# Mutating a minibinder against a putative carboxymethylenebutenolidase

The target is a putative carboxymethylenebutenolidase from Pseudomonadota.

Target sequence: MCDLFGCGDTPSNKPLPPVTDDQRRNFIKGLAALPLATVLAYPELARASAHSATKPISIKTPSGGEATGVIAMPDVTPAPAVLLIHEWWGLNNQIKTVAAEFAKLGYIAIAVDMYGGNVATDREGAMKYMKSVDSTKGTEQLVTLVDWLRNHKQCTGKVGTIGWCFGGGWSLNTSLATPVDATVIYYGRVTKTAAQLASLQSPVLGHFGTQDKSINAAMVGGFEKAMAEAGKTDLTVHWYDANHAFANPTGSRYDEEDAATAWERTLAFYAQHLR

Starting binder: MSLYKRIRDDAETLFFNLANAFLDAKEAANKDPEVIDALSKGMDVALATFYKARDLYREERARNGLGPDKDDRERDY

All structures and mutation effects here come from computation, not experiment.

## Round 1: asparagine 20 to glutamate, glutamate 27 to alanine, tyrosine 77 to arginine

How does the starting binder take these mutations?

Prediction: The modelled interaction gets far weaker. No reliable pose emerges, so the cause is uncertain, but alanine cannot keep Glu27's salt bridges to target Arg189 and Lys192.

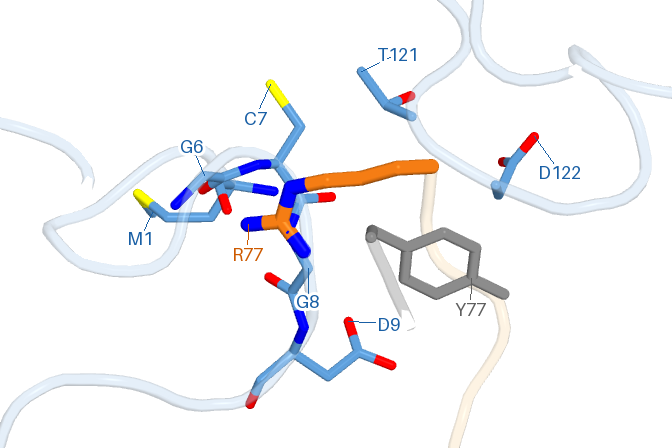
Tyrosine 77 to arginine, overlaid on the parent's pose near target Cys7 and Asp122, with the old side chain gray, the new orange and target residues blue. Throughout, dashed lines are the polar contacts of just the one model drawn; a bond that most other predictions lack is treated as absent in the text.

## Round 2: aspartate 76 to serine, tyrosine 77 to leucine

What do smaller residues do at the binder's tail?

Prediction: This is a far better predicted binder, and it becomes the parent. Both positions only graze the target, before and after, so the gain may come from a shift in pose. Binder Phe16 moves from target Ser214 to Trp88, Asn17 hydrogen-bonds to target Ser214, and Ala19 meets target Met130.

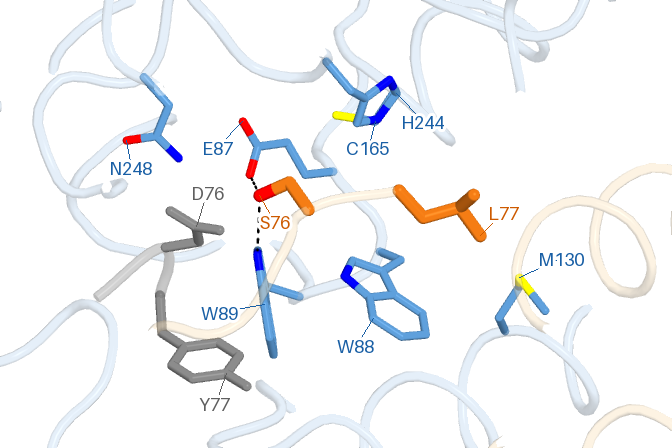
Aspartate 76 to serine and tyrosine 77 to leucine, near target Trp88 and Trp89.

## Round 3: threonine 13 to isoleucine, leucine 23 to phenylalanine, glutamate 74 to aspartate

Do bulkier helix residues and a shorter acid help?

Prediction: Predicted affinity is much lower. Asp74 loses Glu74's salt bridge to target Arg123, and Ile13 lets go of target Lys213. Although Phe23 adds contact with target Met130, the binder shifts, separating its Glu12 from target Arg123 and Arg253.

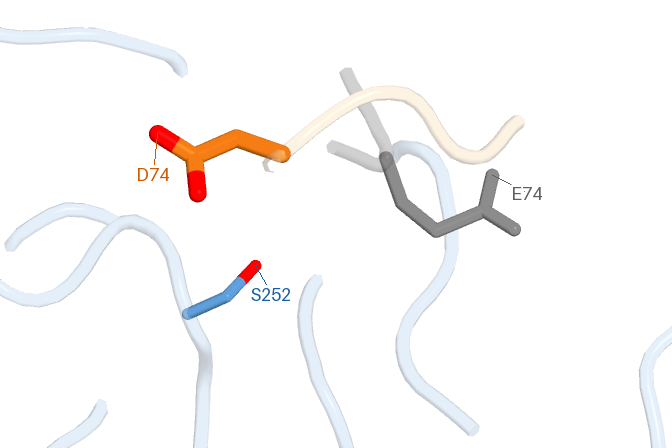
Glutamate 74 to aspartate, beside target Ser252.

## Round 4: glutamate 12 to aspartate, arginine 75 to asparagine

What follows from shortening these two side chains?

Prediction: The pair is predicted to be beneficial and is carried forward. Asp12 keeps the salt bridges to target Arg123 and Arg253. Where Arg75 brushed target Trp89, Asn75 hydrogen-bonds to the target's Thr250 backbone, and binder Ser76 now bonds to both arginines. A better-anchored tail may explain the gain.

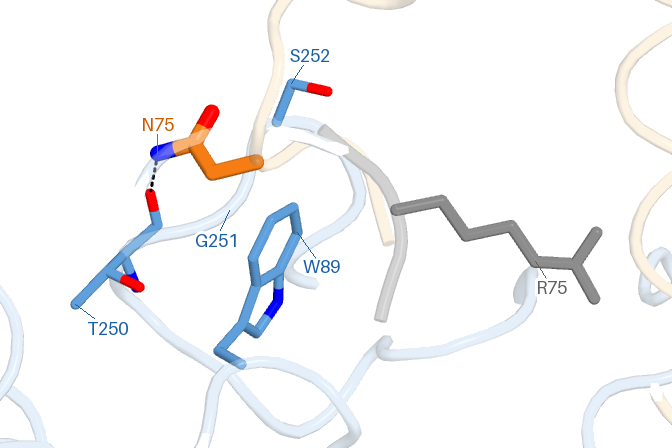
Arginine 75 to asparagine, near target Trp89 and Thr250.

## Round 5: asparagine 17 to tyrosine, aspartate 24 to tyrosine, serine 40 to tryptophan

Can aromatic rings replace small polar groups?

Prediction: The variant is a far poorer predicted binder, with no dependable pose. In the parent, Asn17 bonds to target Ser214, Asp24 to target Arg189 and Thr191, and Ser40 to target Lys131. Large rings plausibly disrupt this network.

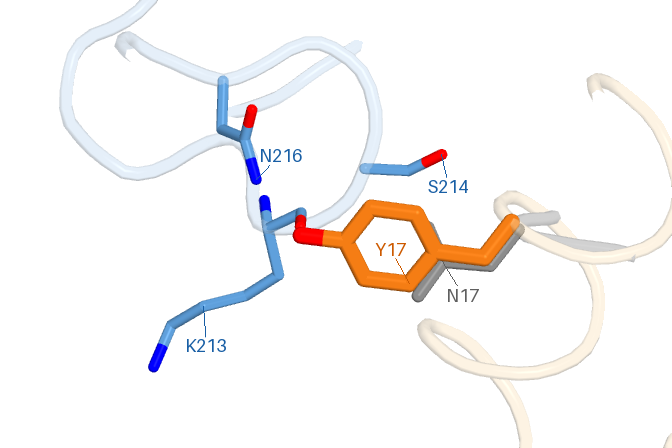
Asparagine 17 to tyrosine, overlaid on the parent's pose near target Ser214.

## Round 6: threonine 13 to isoleucine, aspartate 24 to tryptophan, glutamate 74 to histidine

What if two acids give way to rings?

Prediction: The set is predicted to be strongly deleterious. Ile13 still meets target Lys213, but Trp24 trades the salt bridge to target Arg189 for packing against Thr191. His74 loses the bond to the target's Arg123 backbone, and the pose shifts.

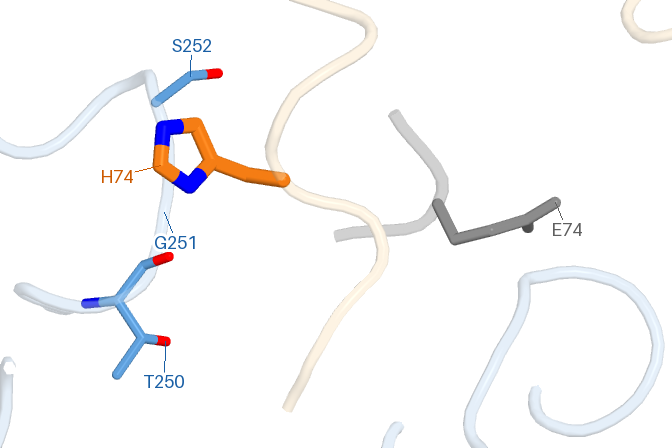
Glutamate 74 to histidine, near target Gly251 and Ser252.

## Round 7: leucine 47 to arginine, lysine 70 to isoleucine, glutamate 74 to arginine

How do two arginines and an isoleucine fare?

Prediction: Predicted affinity falls sharply, and the binder cannot be placed with confidence. Its Leu47 and Glu74 both contact target Arg123 in the parent, so charge repulsion is a reasonable suspect.

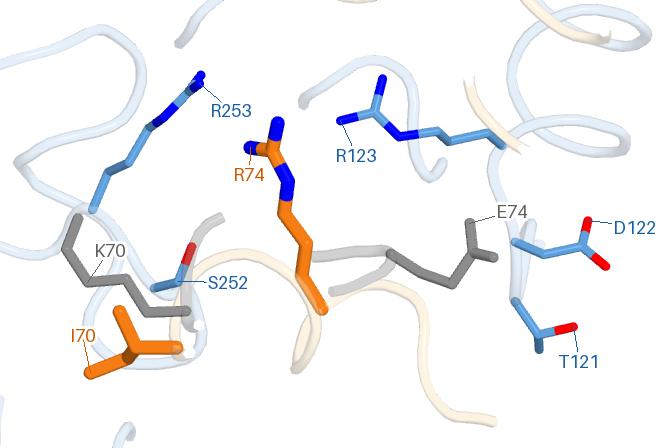
Glutamate 74 to arginine and lysine 70 to isoleucine, with target Arg123, Ser252 and Arg253.

## Round 8: phenylalanine 16 to tyrosine, asparagine 20 to histidine, methionine 43 to glycine

Does a less hydrophobic face suit the target?

Prediction: The modelled interaction gets much weaker. Tyr16 loses Phe16's packing against target Trp88, and glycine gives up Met43's contacts with target Met127, Met130 and Lys131. His20 keeps the bond to target Ser214, so lost hydrophobic packing seems the likelier cause.

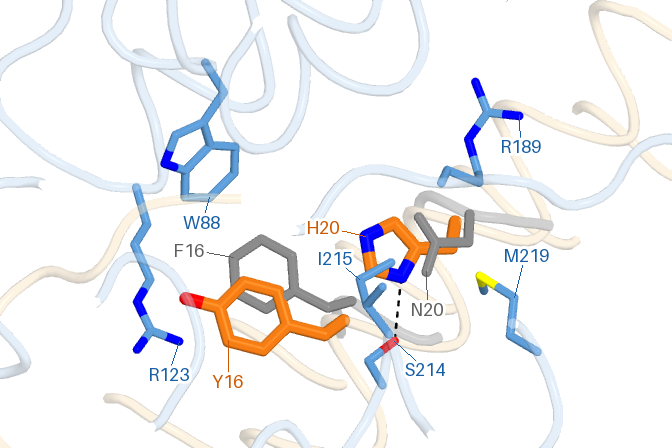
Asparagine 20 to histidine and phenylalanine 16 to tyrosine, with target Trp88, Arg189 and Ser214.

## Round 9: asparagine 17 to serine, aspartate 44 to glutamate

Do two conservative swaps matter?

Prediction: They are predicted to be neutral, and the parent stays. Ser17 loses the hydrogen bond to target Ser214, while Glu44 keeps the salt bridge to target Lys131 and adds contact with Met127. These effects may be small or may cancel.

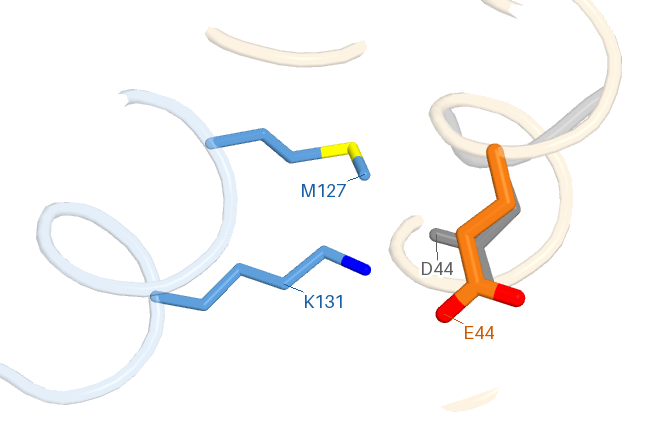
Aspartate 44 to glutamate, beside target Met127 and Lys131.

## Round 10: threonine 13 to tyrosine, glutamate 27 to tryptophan, glutamate 74 to aspartate

What do extra aromatics bring to the first helix?

Prediction: The result is a much poorer predicted binder. Tyr13 still rests on target Lys213, and Asp74 pairs with target Arg123. Trp27 lies against target Trp170 and Asn173, which apparently cannot replace Glu27's two salt bridges.

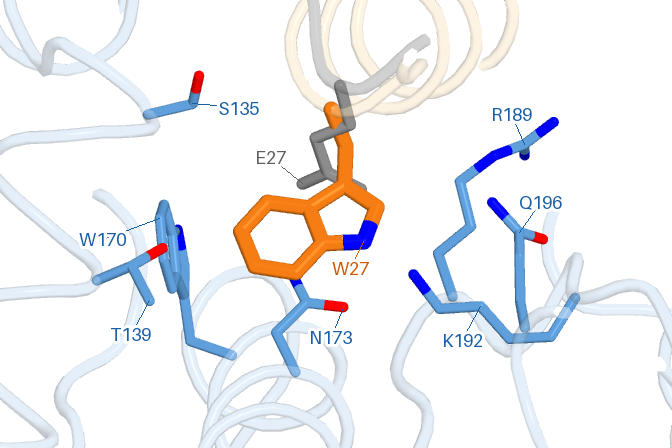
Glutamate 27 to tryptophan, among target Trp170, Asn173, Arg189 and Lys192.

## Round 11: glutamate 27 to alanine, lysine 70 to aspartate, glutamate 74 to aspartate

Can negative charge move from helix to tail?

Prediction: Predicted affinity is far lower. Asp70 keeps a backbone bond to target Ser252, and Asp74 gains a salt bridge to target Arg123. Ala27, however, abandons target Asn173, Arg189 and Lys192, again suggesting that Glu27 matters.

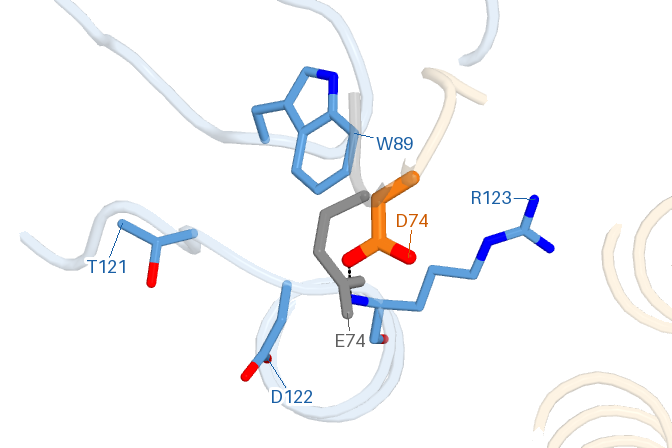
Glutamate 74 to aspartate, near target Asp122 and Arg123.

## Round 12: asparagine 20 to tyrosine, phenylalanine 50 to tryptophan, leucine 77 to tyrosine

Is there room for larger side chains here?

Prediction: The modelled interaction gets stronger, making this the parent. Tyr20 exchanges a hydrogen bond for broader packing across target Arg189, Ser214 and Ile215. Trp50, like Phe50, leans on target Arg123. Tyr77 reaches target Cys165 and His244, whereas leucine met Trp88 and Trp89. Added contact area may help, though no mutation can be singled out.

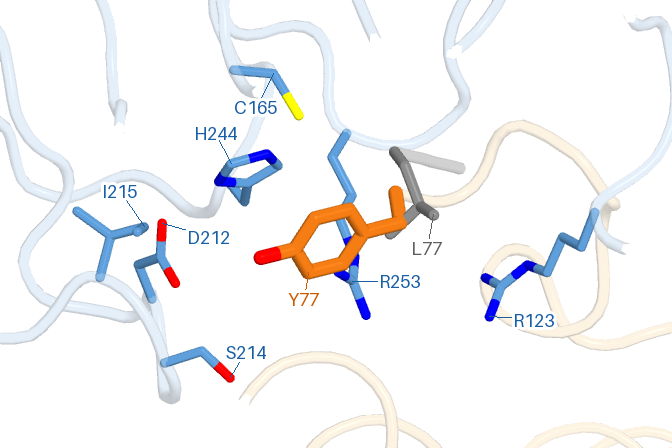
Leucine 77 to tyrosine, near target Cys165 and His244.

## Round 13: lysine 26 to arginine, glutamate 74 to leucine

What if one charge is kept and another removed?

Prediction: The pair is predicted to be deleterious. Arg26 preserves the bonds to the backbone of target Lys131 and Val133, so suspicion falls on the tail. Leu74 leaves target Asp122 and Arg123 for Arg253, and binder Ser76 loses its bonds to both arginines.

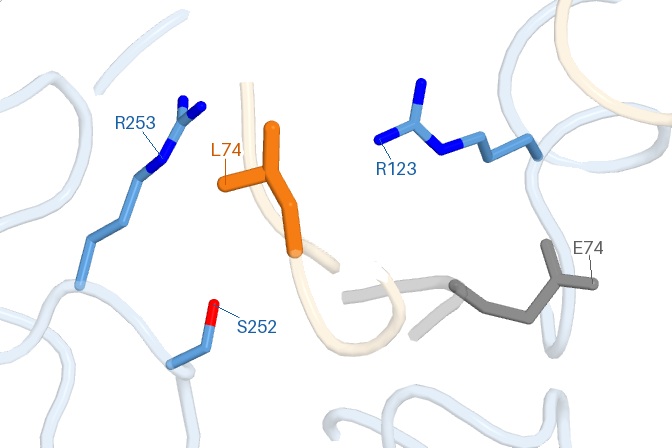
Glutamate 74 to leucine, with target Arg123 and Arg253.

## Round 14: serine 76 to glutamate, tyrosine 77 to glutamate

How does an acidic tip perform?

Prediction: Predicted affinity is about unchanged, and the parent is kept. The glutamates give up Ser76's hydrogen bonds and Tyr77's packing. New bonds from binder Lys70 and Asp71 to target Ser252 may compensate.

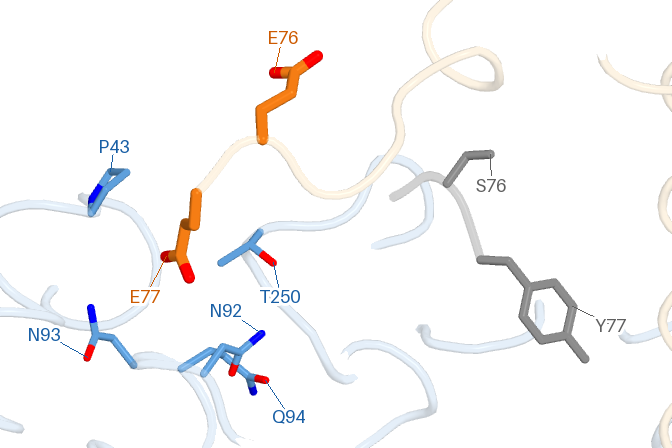
Serine 76 and tyrosine 77 to glutamate, with target Pro43 and Thr250.

## Round 15: tyrosine 20 to glutamate, glutamate 74 to aspartate

What comes of adding one acid and shortening another?

Prediction: This is a poorer predicted binder. Glu20 gains a salt bridge to target Arg189 but loses the ring's contact with Ser214, and binder Thr13 leaves target Lys213. Asp74 retains its predecessor's bonds, so the contacts do not clearly explain the drop.

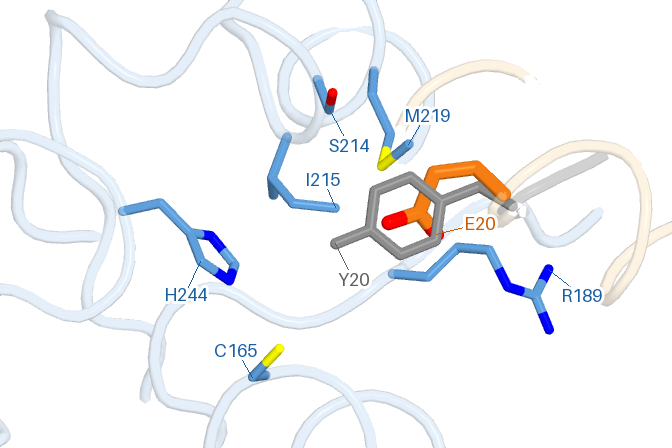
Tyrosine 20 to glutamate, near target Arg189, Ser214 and Ile215.

## Round 16: glutamate 27 to glutamine, asparagine 75 to aspartate

Are acids and amides interchangeable here?

Prediction: The modelled interaction gets weaker. Uncharged Gln27 loses the salt bridges to target Arg189 and Lys192. Asp75 loses the bond to the target's Thr250 backbone, probably because its side chain lacks a hydrogen-bond donor.

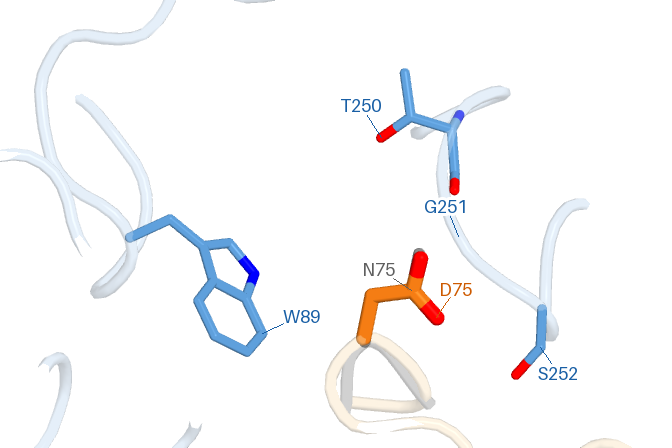
Asparagine 75 to aspartate, beside target Thr250 and Gly251.

## What this target wants from a binder

The best design is the round 12 variant, a far better predicted binder than the start. It carries Asp12, Tyr20, Trp50, Asn75 and Ser76, with the original Tyr77 restored.

Final sequence: MSLYKRIRDDADTLFFNLAYAFLDAKEAANKDPEVIDALSKGMDVALATWYKARDLYREERARNGLGPDKDDRENSY

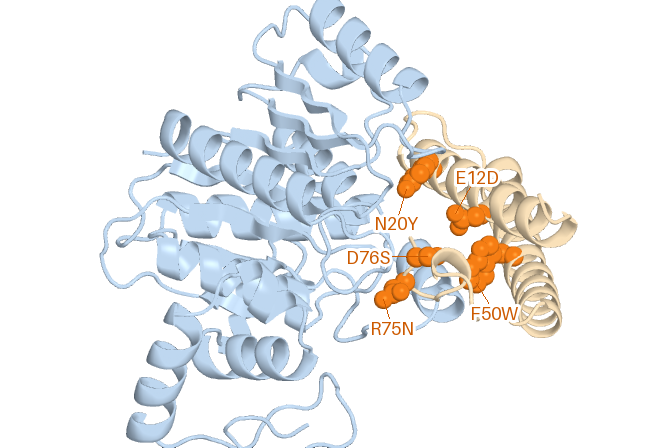
The final complex, with the target pale blue, the binder pale orange and side chains that differ from the start as orange spheres.

The predictions favor binder acids facing the target's positive charges: Asp12 at target Arg123 and Arg253, Asp24 and Glu27 at target Arg189, and either acid at position 44 for target Lys131. Every variant replacing Glu27 has lower predicted affinity, though none changes it alone.

They also favor hydrophobic packing, with binder Phe15 and Phe16 on target Trp88, and binder Met43 and Leu47 on target Met127. Aromatics fit at positions 20 and 50. In the tail, Glu74 and Asn75 supply hydrogen bonds to the target's backbone, while positions 76 and 77 accept more than one combination.

The predictions disfavor combinations that put bulky rings at positions 24 or 27, strip the side chain from position 43, or bring positive charge near target Arg123.